Designing a nanobody against a Rhabditida glutaredoxin

An arginine on one of the target's helices stood out at this site, with polar and nonpolar side chains of a nanobody gathered around it. The target was glutaredoxin from Rhabditida. Every structure and every verdict on binding below came from computation, and none was measured in an experiment.

Target sequence: MLRALQRSFISTSRLYSTATPKLSSELKNKIDKMVKADDVVVFMKGTQQEPMCGFSRNVKLVLDFHDVKFKDYNVLEDQELREGVKAYSEWPTIPQVFVKGEFVGGCDIVVQMHKDGEIS

Starting nanobody: EVQLVESGGRLVRTGGSLRLSCAASGLTFGITVMSWFRQAPGKEREVVADIWESTGRTWHADFVKGRFTISRDNAKNTVYLQMNSLKPEDTAVYYCARHVISPYDFEQHWGQGTQVTVSS

Predicted starting complex, target first:
């Protein structure tokens, strides 16, 4: 299983953000349900059938190489979701990968985990 | 070393056709996907079409389906993008890309890009 990023060590990246994302209880509960809807959940630009950016496509390529089935959510259809998931994970970019409800990383992290042999 | 060289981009009128070429050199090992991406001014780079070297399987983004066709000449190690029914929104720099994935490696190689301009 993919592991979540060590967010506590990355407090410097939070200091560089000018936006303080606010996550309503309603949106947080919605995202909680979404990240638990499948063992592997990916918030991406587009869908796994129609990836719309190179980073989202690269995550798909890695997961497909390992025969990892996943549920995708297309953030291009929902700007509130797109910004909400960044606040939820405390990670500023898309795609975002969750495993069993825990944030693992974006494209660069997933690609690195592949290279390190950490994807099961 | 993998090198990719695009050619064929030029100015064409709406409704016109172009064929882009991408000559690939260098040895690769693993699953290889050749792709066309495009980037319009002020926009993110987006995937247009893929072709899988081992199977010849293709994929085309919905915004180009029925108009663009990716193909490959194995003897020349060259990938093509046949672009028909061109629209002004197809104006972009088109990039050839090669992705190679193996158990502990993920390589991504880009060409220099070729400009396609579609005028009304």
């Amino acid at each position: 299983m993919l592991r979540a990023l060590q967010r506590s060590f990355i407090s410097t990246s939070r200091l560089y953000s000018t936006a303080t994302p606010k996550l309503s209880s309603e949106l947080k509960n919605k995202i909680d349900k979404m990240v638990k809807a499948d063992d592997v959940v990916v918030f991406m630009k587009g869908t796994q059938q129609e990836p719309m950016c190179g980073f989202s496509r690269n995550v798909k390529l890695v997961l497909d190489f390992h025969d990892v089935k996943f549920k995708d959510y297309n953030v291009l259809e929902d700007q509130e979701l797109r910004e909400g998931v960044k606040a939820y994970s405390e990670w500023p970019t898309i795609p975002q990968v969750f495993v069993k409800g825990e944030f693992v990383g974006g494209c660069d992290i997933v690609v690195q985990m592949h290279k390190d042999g950490e994807i099961s | 070393e993998v090198q990719l060289v695009e050619s064929g981009g030029r100015l064409v009128r709406t409704g016109g056709s172009l064929r882009l070429s991408c000559a690939a050199s260098g040895l690769t090992f693993g699953i290889t996907v050749m792709s066309w991406f495009r980037q319009a001014p002020g926009k993110e780079r987006e995937v247009v079409a893929d072709i899988w070297e081992s199977t010849g399987r293709t994929w085309h983004a919905d915004f180009v389906k029925g108009r663009f066709t990716i193909s490959r000449d194995n003897a020349k190690n060259t990938v093509y993008l046949q672009m028909n029914s061109l629209k002004p929104e197809d104006t972009a720099v088109y990039y050839c890309a090669r992705h190679v994935i193996s158990p502990y490696d993920f390589e991504q190689h880009w060409g220099q890009g070729t400009q396609v301009t579609v005028s009304s």

Residue numbers follow each chain in order, rather than an antibody numbering scheme. In the starting model the arginine, target R57, met binder S35 of CDR1, D50 of CDR2, H99 of CDR3 and V47 of the framework. The binder's CDR3 also covered a helical surface that included target N58, L61, V62, F65, V111 and H114. Binder W59, D62 and F63 lay along the target loop from Q49 to M52, and binder E44 formed a salt bridge with target K45. Each trial applied its swaps to the current lead, which at first was this starting design.

Trial 1. The swaps V33I in CDR1 and H99F in CDR3 were made together. Binder V33 had only grazed target R57, while H99 had hydrogen-bonded to target R57 and N58 and rested against L61. By the model, the new design was more likely to bind, and it became the current lead. I33 still just grazed R57, and F99 lay against R57 and L61. The histidine's hydrogen bonds were gone, as was the bond from binder Q108 to target N58. A phenyl ring may have suited the flat end of the arginine and the nearby leucine, but neither swap was tested alone, so neither could take the credit.

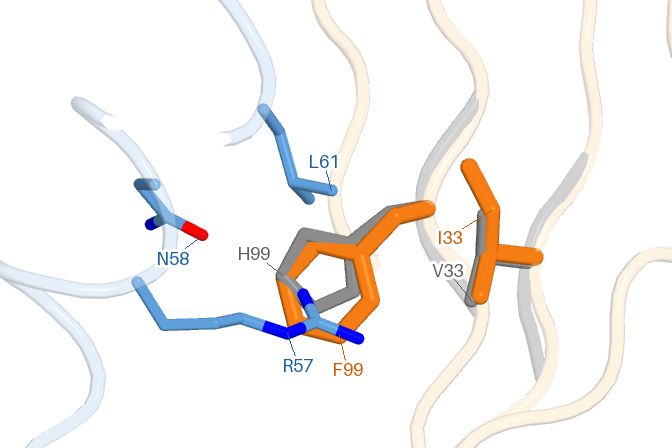
Binder swaps H99F and V33I beside target R57, N58 and L61, with old side chains in gray, new ones in orange and target residues in blue. Here and below, any dashes link polar atoms that lie close in one sampled model; the text goes by what most predictions agree on, which may be fewer bonds.

Trial 2. D50Q replaced a CDR2 aspartate, which had formed a salt bridge with target R57, with a longer, neutral amide. The model judged this variant far less likely to bind, and D50 stayed. The nanobody could not be placed reliably on the target, so there were no new contacts to read. The likely cause was the loss of the negative charge facing the arginine, although the extra length of glutamine may also have mattered.

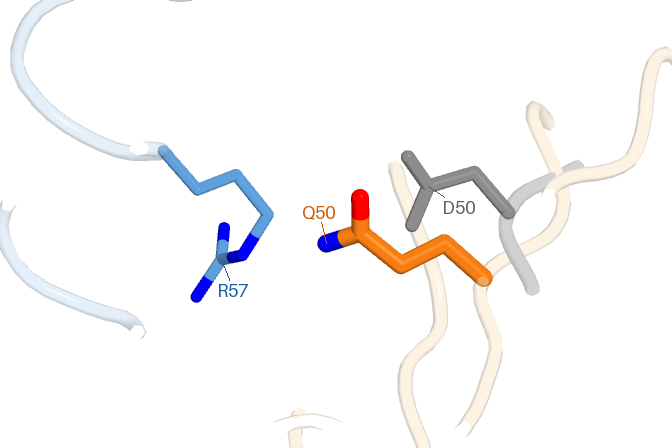
The binder's D50Q swap, shown with target R57.

Trial 3. Q108E turned a CDR3 amide into an acid of nearly the same shape. In the current lead, Q108 had made only glancing contact with target N58. The result was more likely to bind in the model, and E108 was carried forward. The glutamate's contact with N58 was just as faint, and binder F106 no longer pressed against target L61. These contacts did not explain the gain. Added negative charge may have helped at a distance, given the site's basic residues, but no new salt bridge appeared.

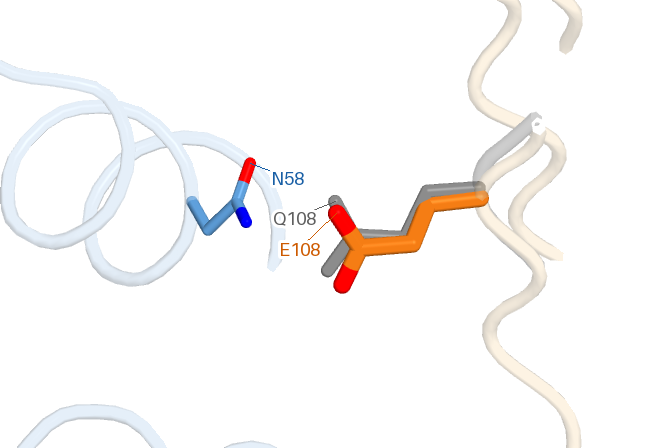
Q108E on the binder, next to target N58.

Trial 4. F106S put a small hydroxyl side chain in place of a CDR3 ring that had nestled among target N58, V62 and V111. Binding became far less likely, by the model, and the swap was dropped. No dependable arrangement of the complex emerged. The target valines offered a nonpolar surface, and serine was probably too short and too polar to cover it.

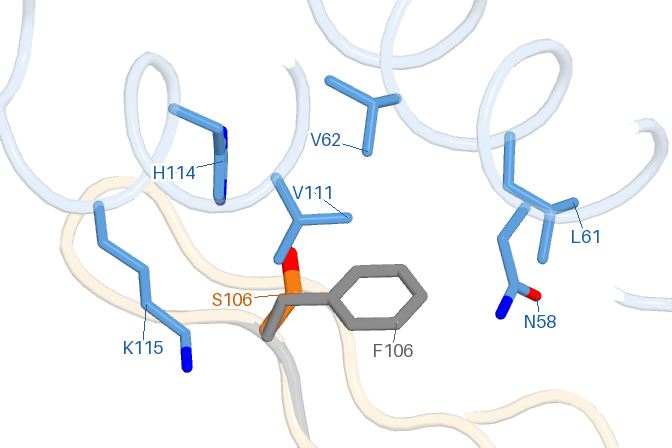
Binder F106S, superimposed on the earlier design's pose, with target N58, L61, V62, V111, H114 and K115.

Trial 5. F106T exchanged the same ring, with its contacts to target N58, V62 and V111, for a branched side chain bearing a methyl as well as a hydroxyl. The model rated it far less likely to bind than the current lead, which kept F106. Again the position of the nanobody was left uncertain. A methyl group apparently could not supply the reach or the broad nonpolar face of phenylalanine.

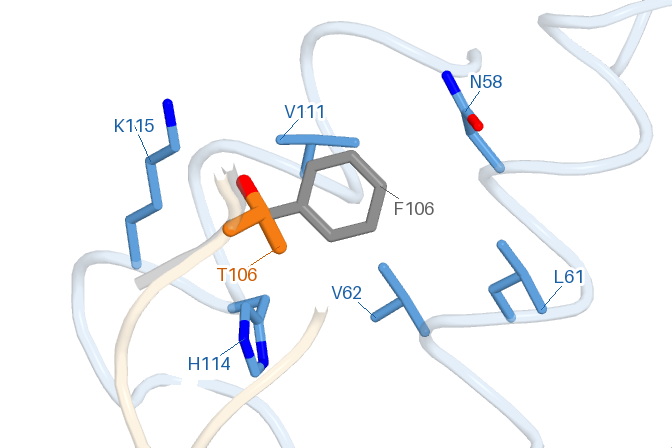
Binder F106T among target N58, L61, V62, V111, H114 and K115.

Trial 6. F106Y retained the ring that had lain against target N58, V62 and V111 and added a hydroxyl at its tip. This design came out less likely to bind, according to the model, and was set aside. Y106 stayed on both valines, reached target K115 and hydrogen-bonded to N58, and binder E108 gained a hydrogen bond to N58 too. The loss was milder than with serine or threonine, which suggested that the ring mattered most. The hydroxyl may have cost more to strip of water than the new bonds repaid.

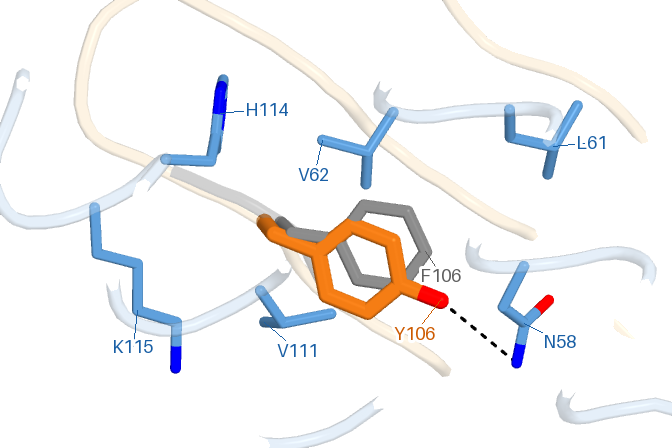
The F106Y swap in the binder, with target N58, L61, V62, V111, H114 and K115.

Trial 7. W59F shrank an aromatic residue of CDR2. The tryptophan had hydrogen-bonded to the backbone of target Q49 and leaned on E50 and P51. By the model, the variant was about as likely to bind as before, and the current lead was unchanged. F59 merely brushed Q49, while binder I33 gained contact with target L61. Either the tryptophan's contacts were worth less than they looked, or the adjustment elsewhere made up for them.

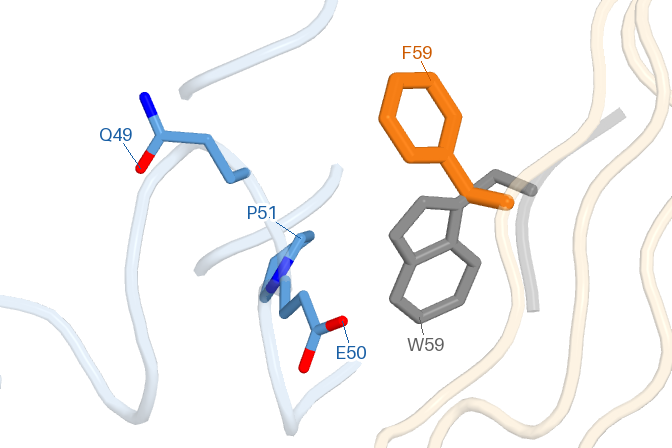
Binder W59F alongside target Q49, E50 and P51.

Trial 8. S102V placed a branched, nonpolar side chain in CDR3, where serine had made a backbone hydrogen bond with target H114. The model found the design far less likely to bind, so S102 was retained. V102 kept that bond, binder I101 gained contact with target V62 and H114, and binder I33 met target L61. Across the interface, however, binder W59 lost its hold on target Q49 and P51, and binder D62 lost its backbone hydrogen bond with target E50. Valine may have altered the shape of CDR3 enough to tilt the nanobody away from that target loop.

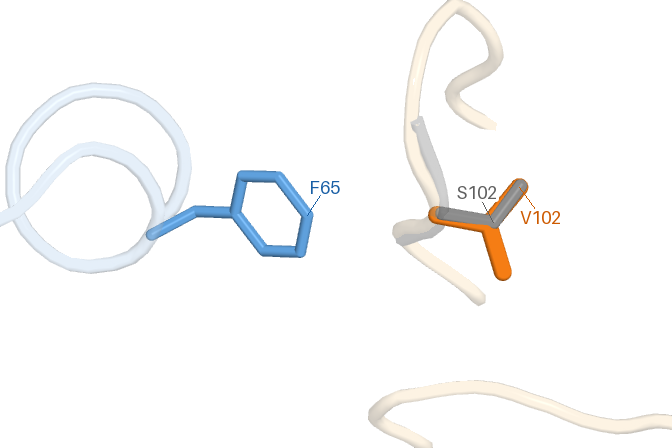
S102V in the binder, drawn with target F65.

Trial 9. W52Y changed a CDR2 tryptophan that had only skimmed target L61 in the current lead. With tyrosine there, the nanobody was less likely to bind in the model, and the swap was not kept. Y52 skimmed L61 in the same way, so the contacts offered no explanation. One possibility was that the larger ring helped to support the binder's own loops.

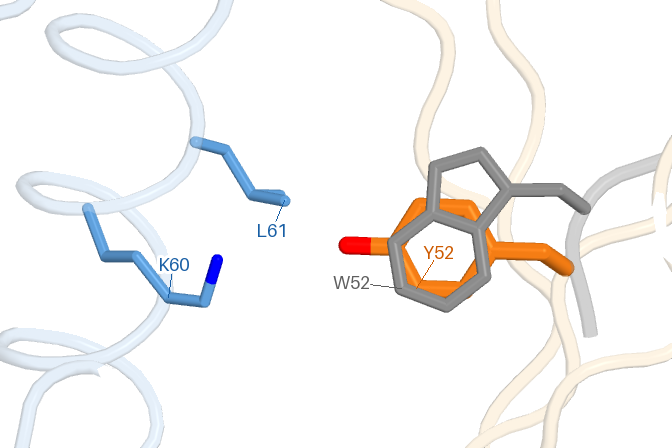
Binder W52Y near target K60 and L61.

Trial 10. P103F introduced an aromatic ring at a CDR3 proline that had been in light contact with target F65. The modelled chance of binding fell sharply, and the current lead kept its proline. F103 made only marginal contact with target F65 and H114. Because proline restricts the backbone, the swap may have removed a useful constraint on the loop while giving the new ring little to rest on.

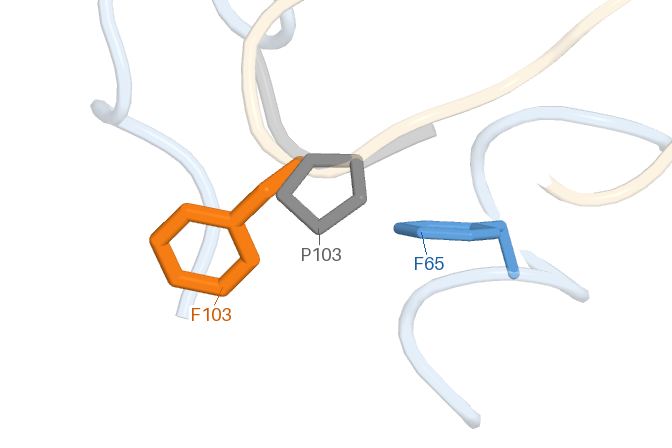
The binder's P103F swap and target F65.

Trial 11. W59L substituted an aliphatic side chain for the tryptophan that had bonded to the backbone of target Q49 and lain over E50 and P51. The model saw binding as neither clearly more nor less likely, and W59 remained. L59 hardly reached Q49, and binder D62 no longer rested against target E50. Meanwhile binder I33 and F106 gained contact with target L61, and binder V47 formed a backbone-to-backbone hydrogen bond with target M52. Together with W59F, this suggested that the position tolerated smaller nonpolar residues, perhaps because the interface could resettle around them.

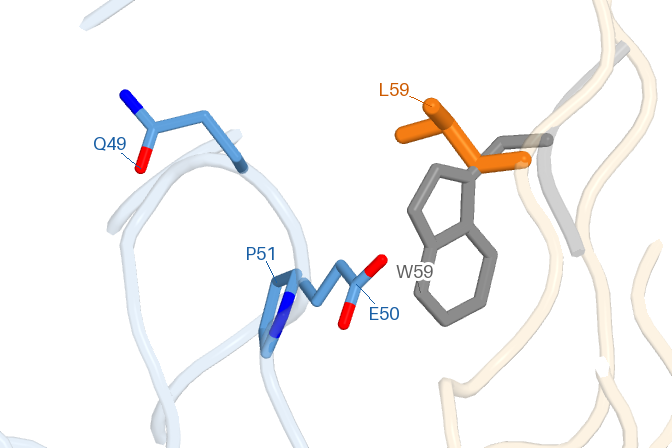
W59L on the binder, with target Q49, E50 and P51.

Trial 12. F99P and S102L were combined in CDR3. Binder F99 had rested on target R57, and S102 had made its backbone hydrogen bond with target H114. Together the swaps left the design far less likely to bind, by the model, and both were discarded. No trustworthy pose was obtained. Proline removed the ring beside the arginine and could have bent the base of the loop, while leucine added bulk where valine had already fared badly. Either or both could have been responsible.

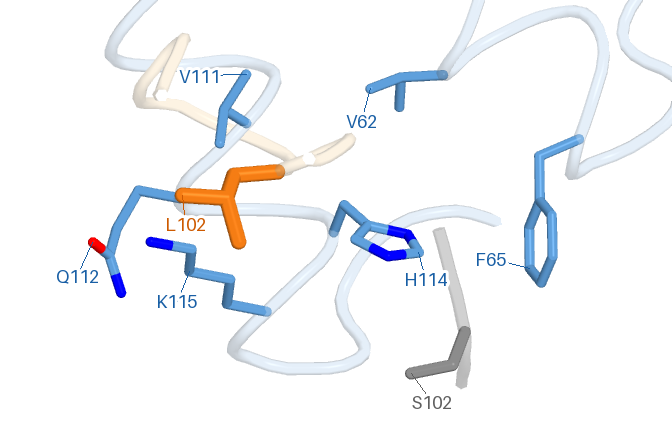
Binder S102L, overlaid on the earlier design's pose, with target V62, F65, V111, Q112, H114 and K115.

Trial 13. S35G removed the side chain of a CDR1 serine that had hydrogen-bonded to target R57. The glycine variant was less likely to bind, as the model had it, and S35 stayed. G35 had no consistent contact with the target, and binder F37 lost touch with target G54. The small hydroxyl probably helped to hold the arginine in place alongside binder D50, although the flexibility of glycine could also have contributed.

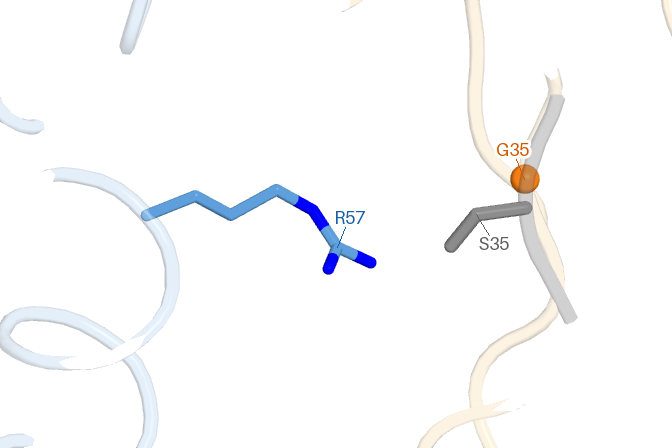
Binder S35G, shown with target R57.

Trial 14. I101L moved the branch point of a CDR3 side chain that had sat against target L61 and F65. The likelihood of binding was essentially unchanged in the model, and the current lead kept I101. L101 contacted the same target residues. This nonpolar patch seemed to accept either shape, as might be expected for side chains of equal size and similar chemistry.

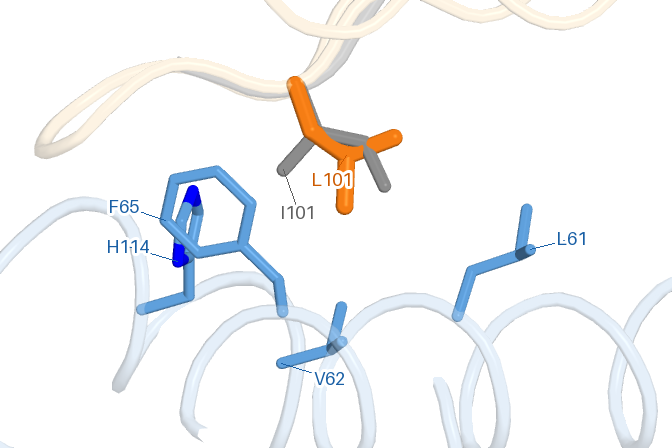
The I101L swap in the binder, among target L61, V62, F65 and H114.

Trial 15. F99L traded the CDR3 ring that had lain against target R57 for a smaller aliphatic group. By the model, this made the nanobody less likely to bind, and F99 was retained. L99 contacted target L61 instead of R57. Binder I33 also met L61, binder F37 met R57, and binder I101 shifted from target L61 to V62. Nonpolar character alone was apparently not enough here, and a flat ring probably matched the arginine's planar guanidinium group better.

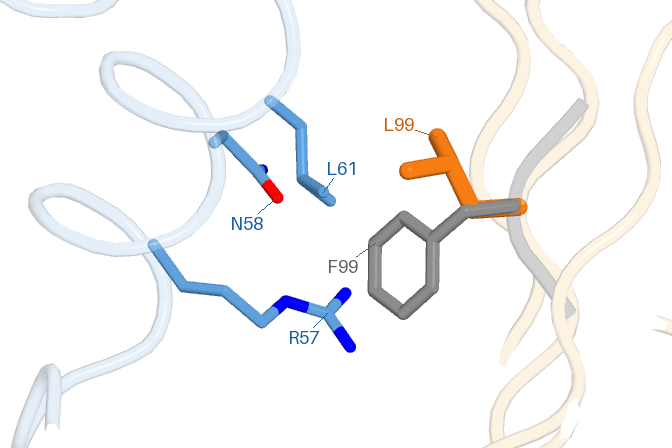
Binder F99L beside target R57, N58 and L61.

Trial 16. D105V replaced a CDR3 acid with a branched, nonpolar residue. The aspartate's contact had been a backbone hydrogen bond with target H114. The model rated the variant more likely to bind, and it became the current lead. V105 preserved that bond, and the neighbouring binder Y104 gained contact with target K115 and D116. Since the aspartate had formed no salt bridge with the target, its charge may have been dispensable, and valine may have helped to settle the tyrosine against the end of the helix.

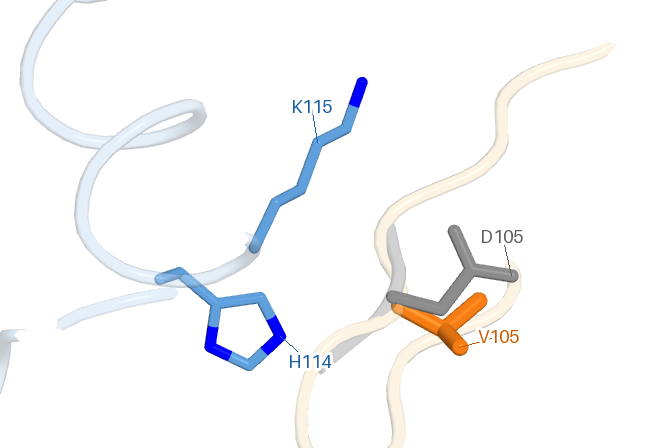
D105V on the binder, with target H114 and K115.

The best design overall carried V33I, H99F, D105V and Q108E. By the model, it was far more likely to bind than the starting nanobody, and its interface was predicted with confidence.

Final nanobody: EVQLVESGGRLVRTGGSLRLSCAASGLTFGITIMSWFRQAPGKEREVVADIWESTGRTWHADFVKGRFTISRDNAKNTVYLQMNSLKPEDTAVYYCARFVISPYVFEEHWGQGTQVTVSS

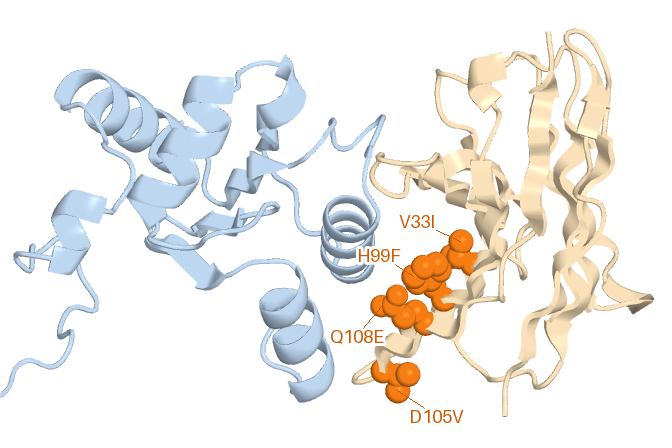
The whole final complex, with the target in pale blue, the binder in pale orange and the side chains that differ from the start as orange spheres.

Around target R57, the predictions favored an acid at binder position 50, a small hydrogen-bonding side chain at 35 and a phenyl ring at 99, which had arrived together with I33. Against target V62 and V111 they favored phenylalanine at binder 106, with tyrosine a poorer choice and small polar residues far poorer. They also preferred valine to aspartate at binder 105, glutamate to glutamine at 108 and tryptophan to tyrosine at 52, though direct contacts explained little of this. There was more freedom at binder 101, where isoleucine or leucine covered target L61 and F65, and at binder 59, where tryptophan, phenylalanine and leucine fared alike. The swaps the predictions most strongly disfavored were those that took away the charge of binder D50, removed the ring of F106, or put bulkier nonpolar residues in place of S102 or P103, which probably helped to shape CDR3.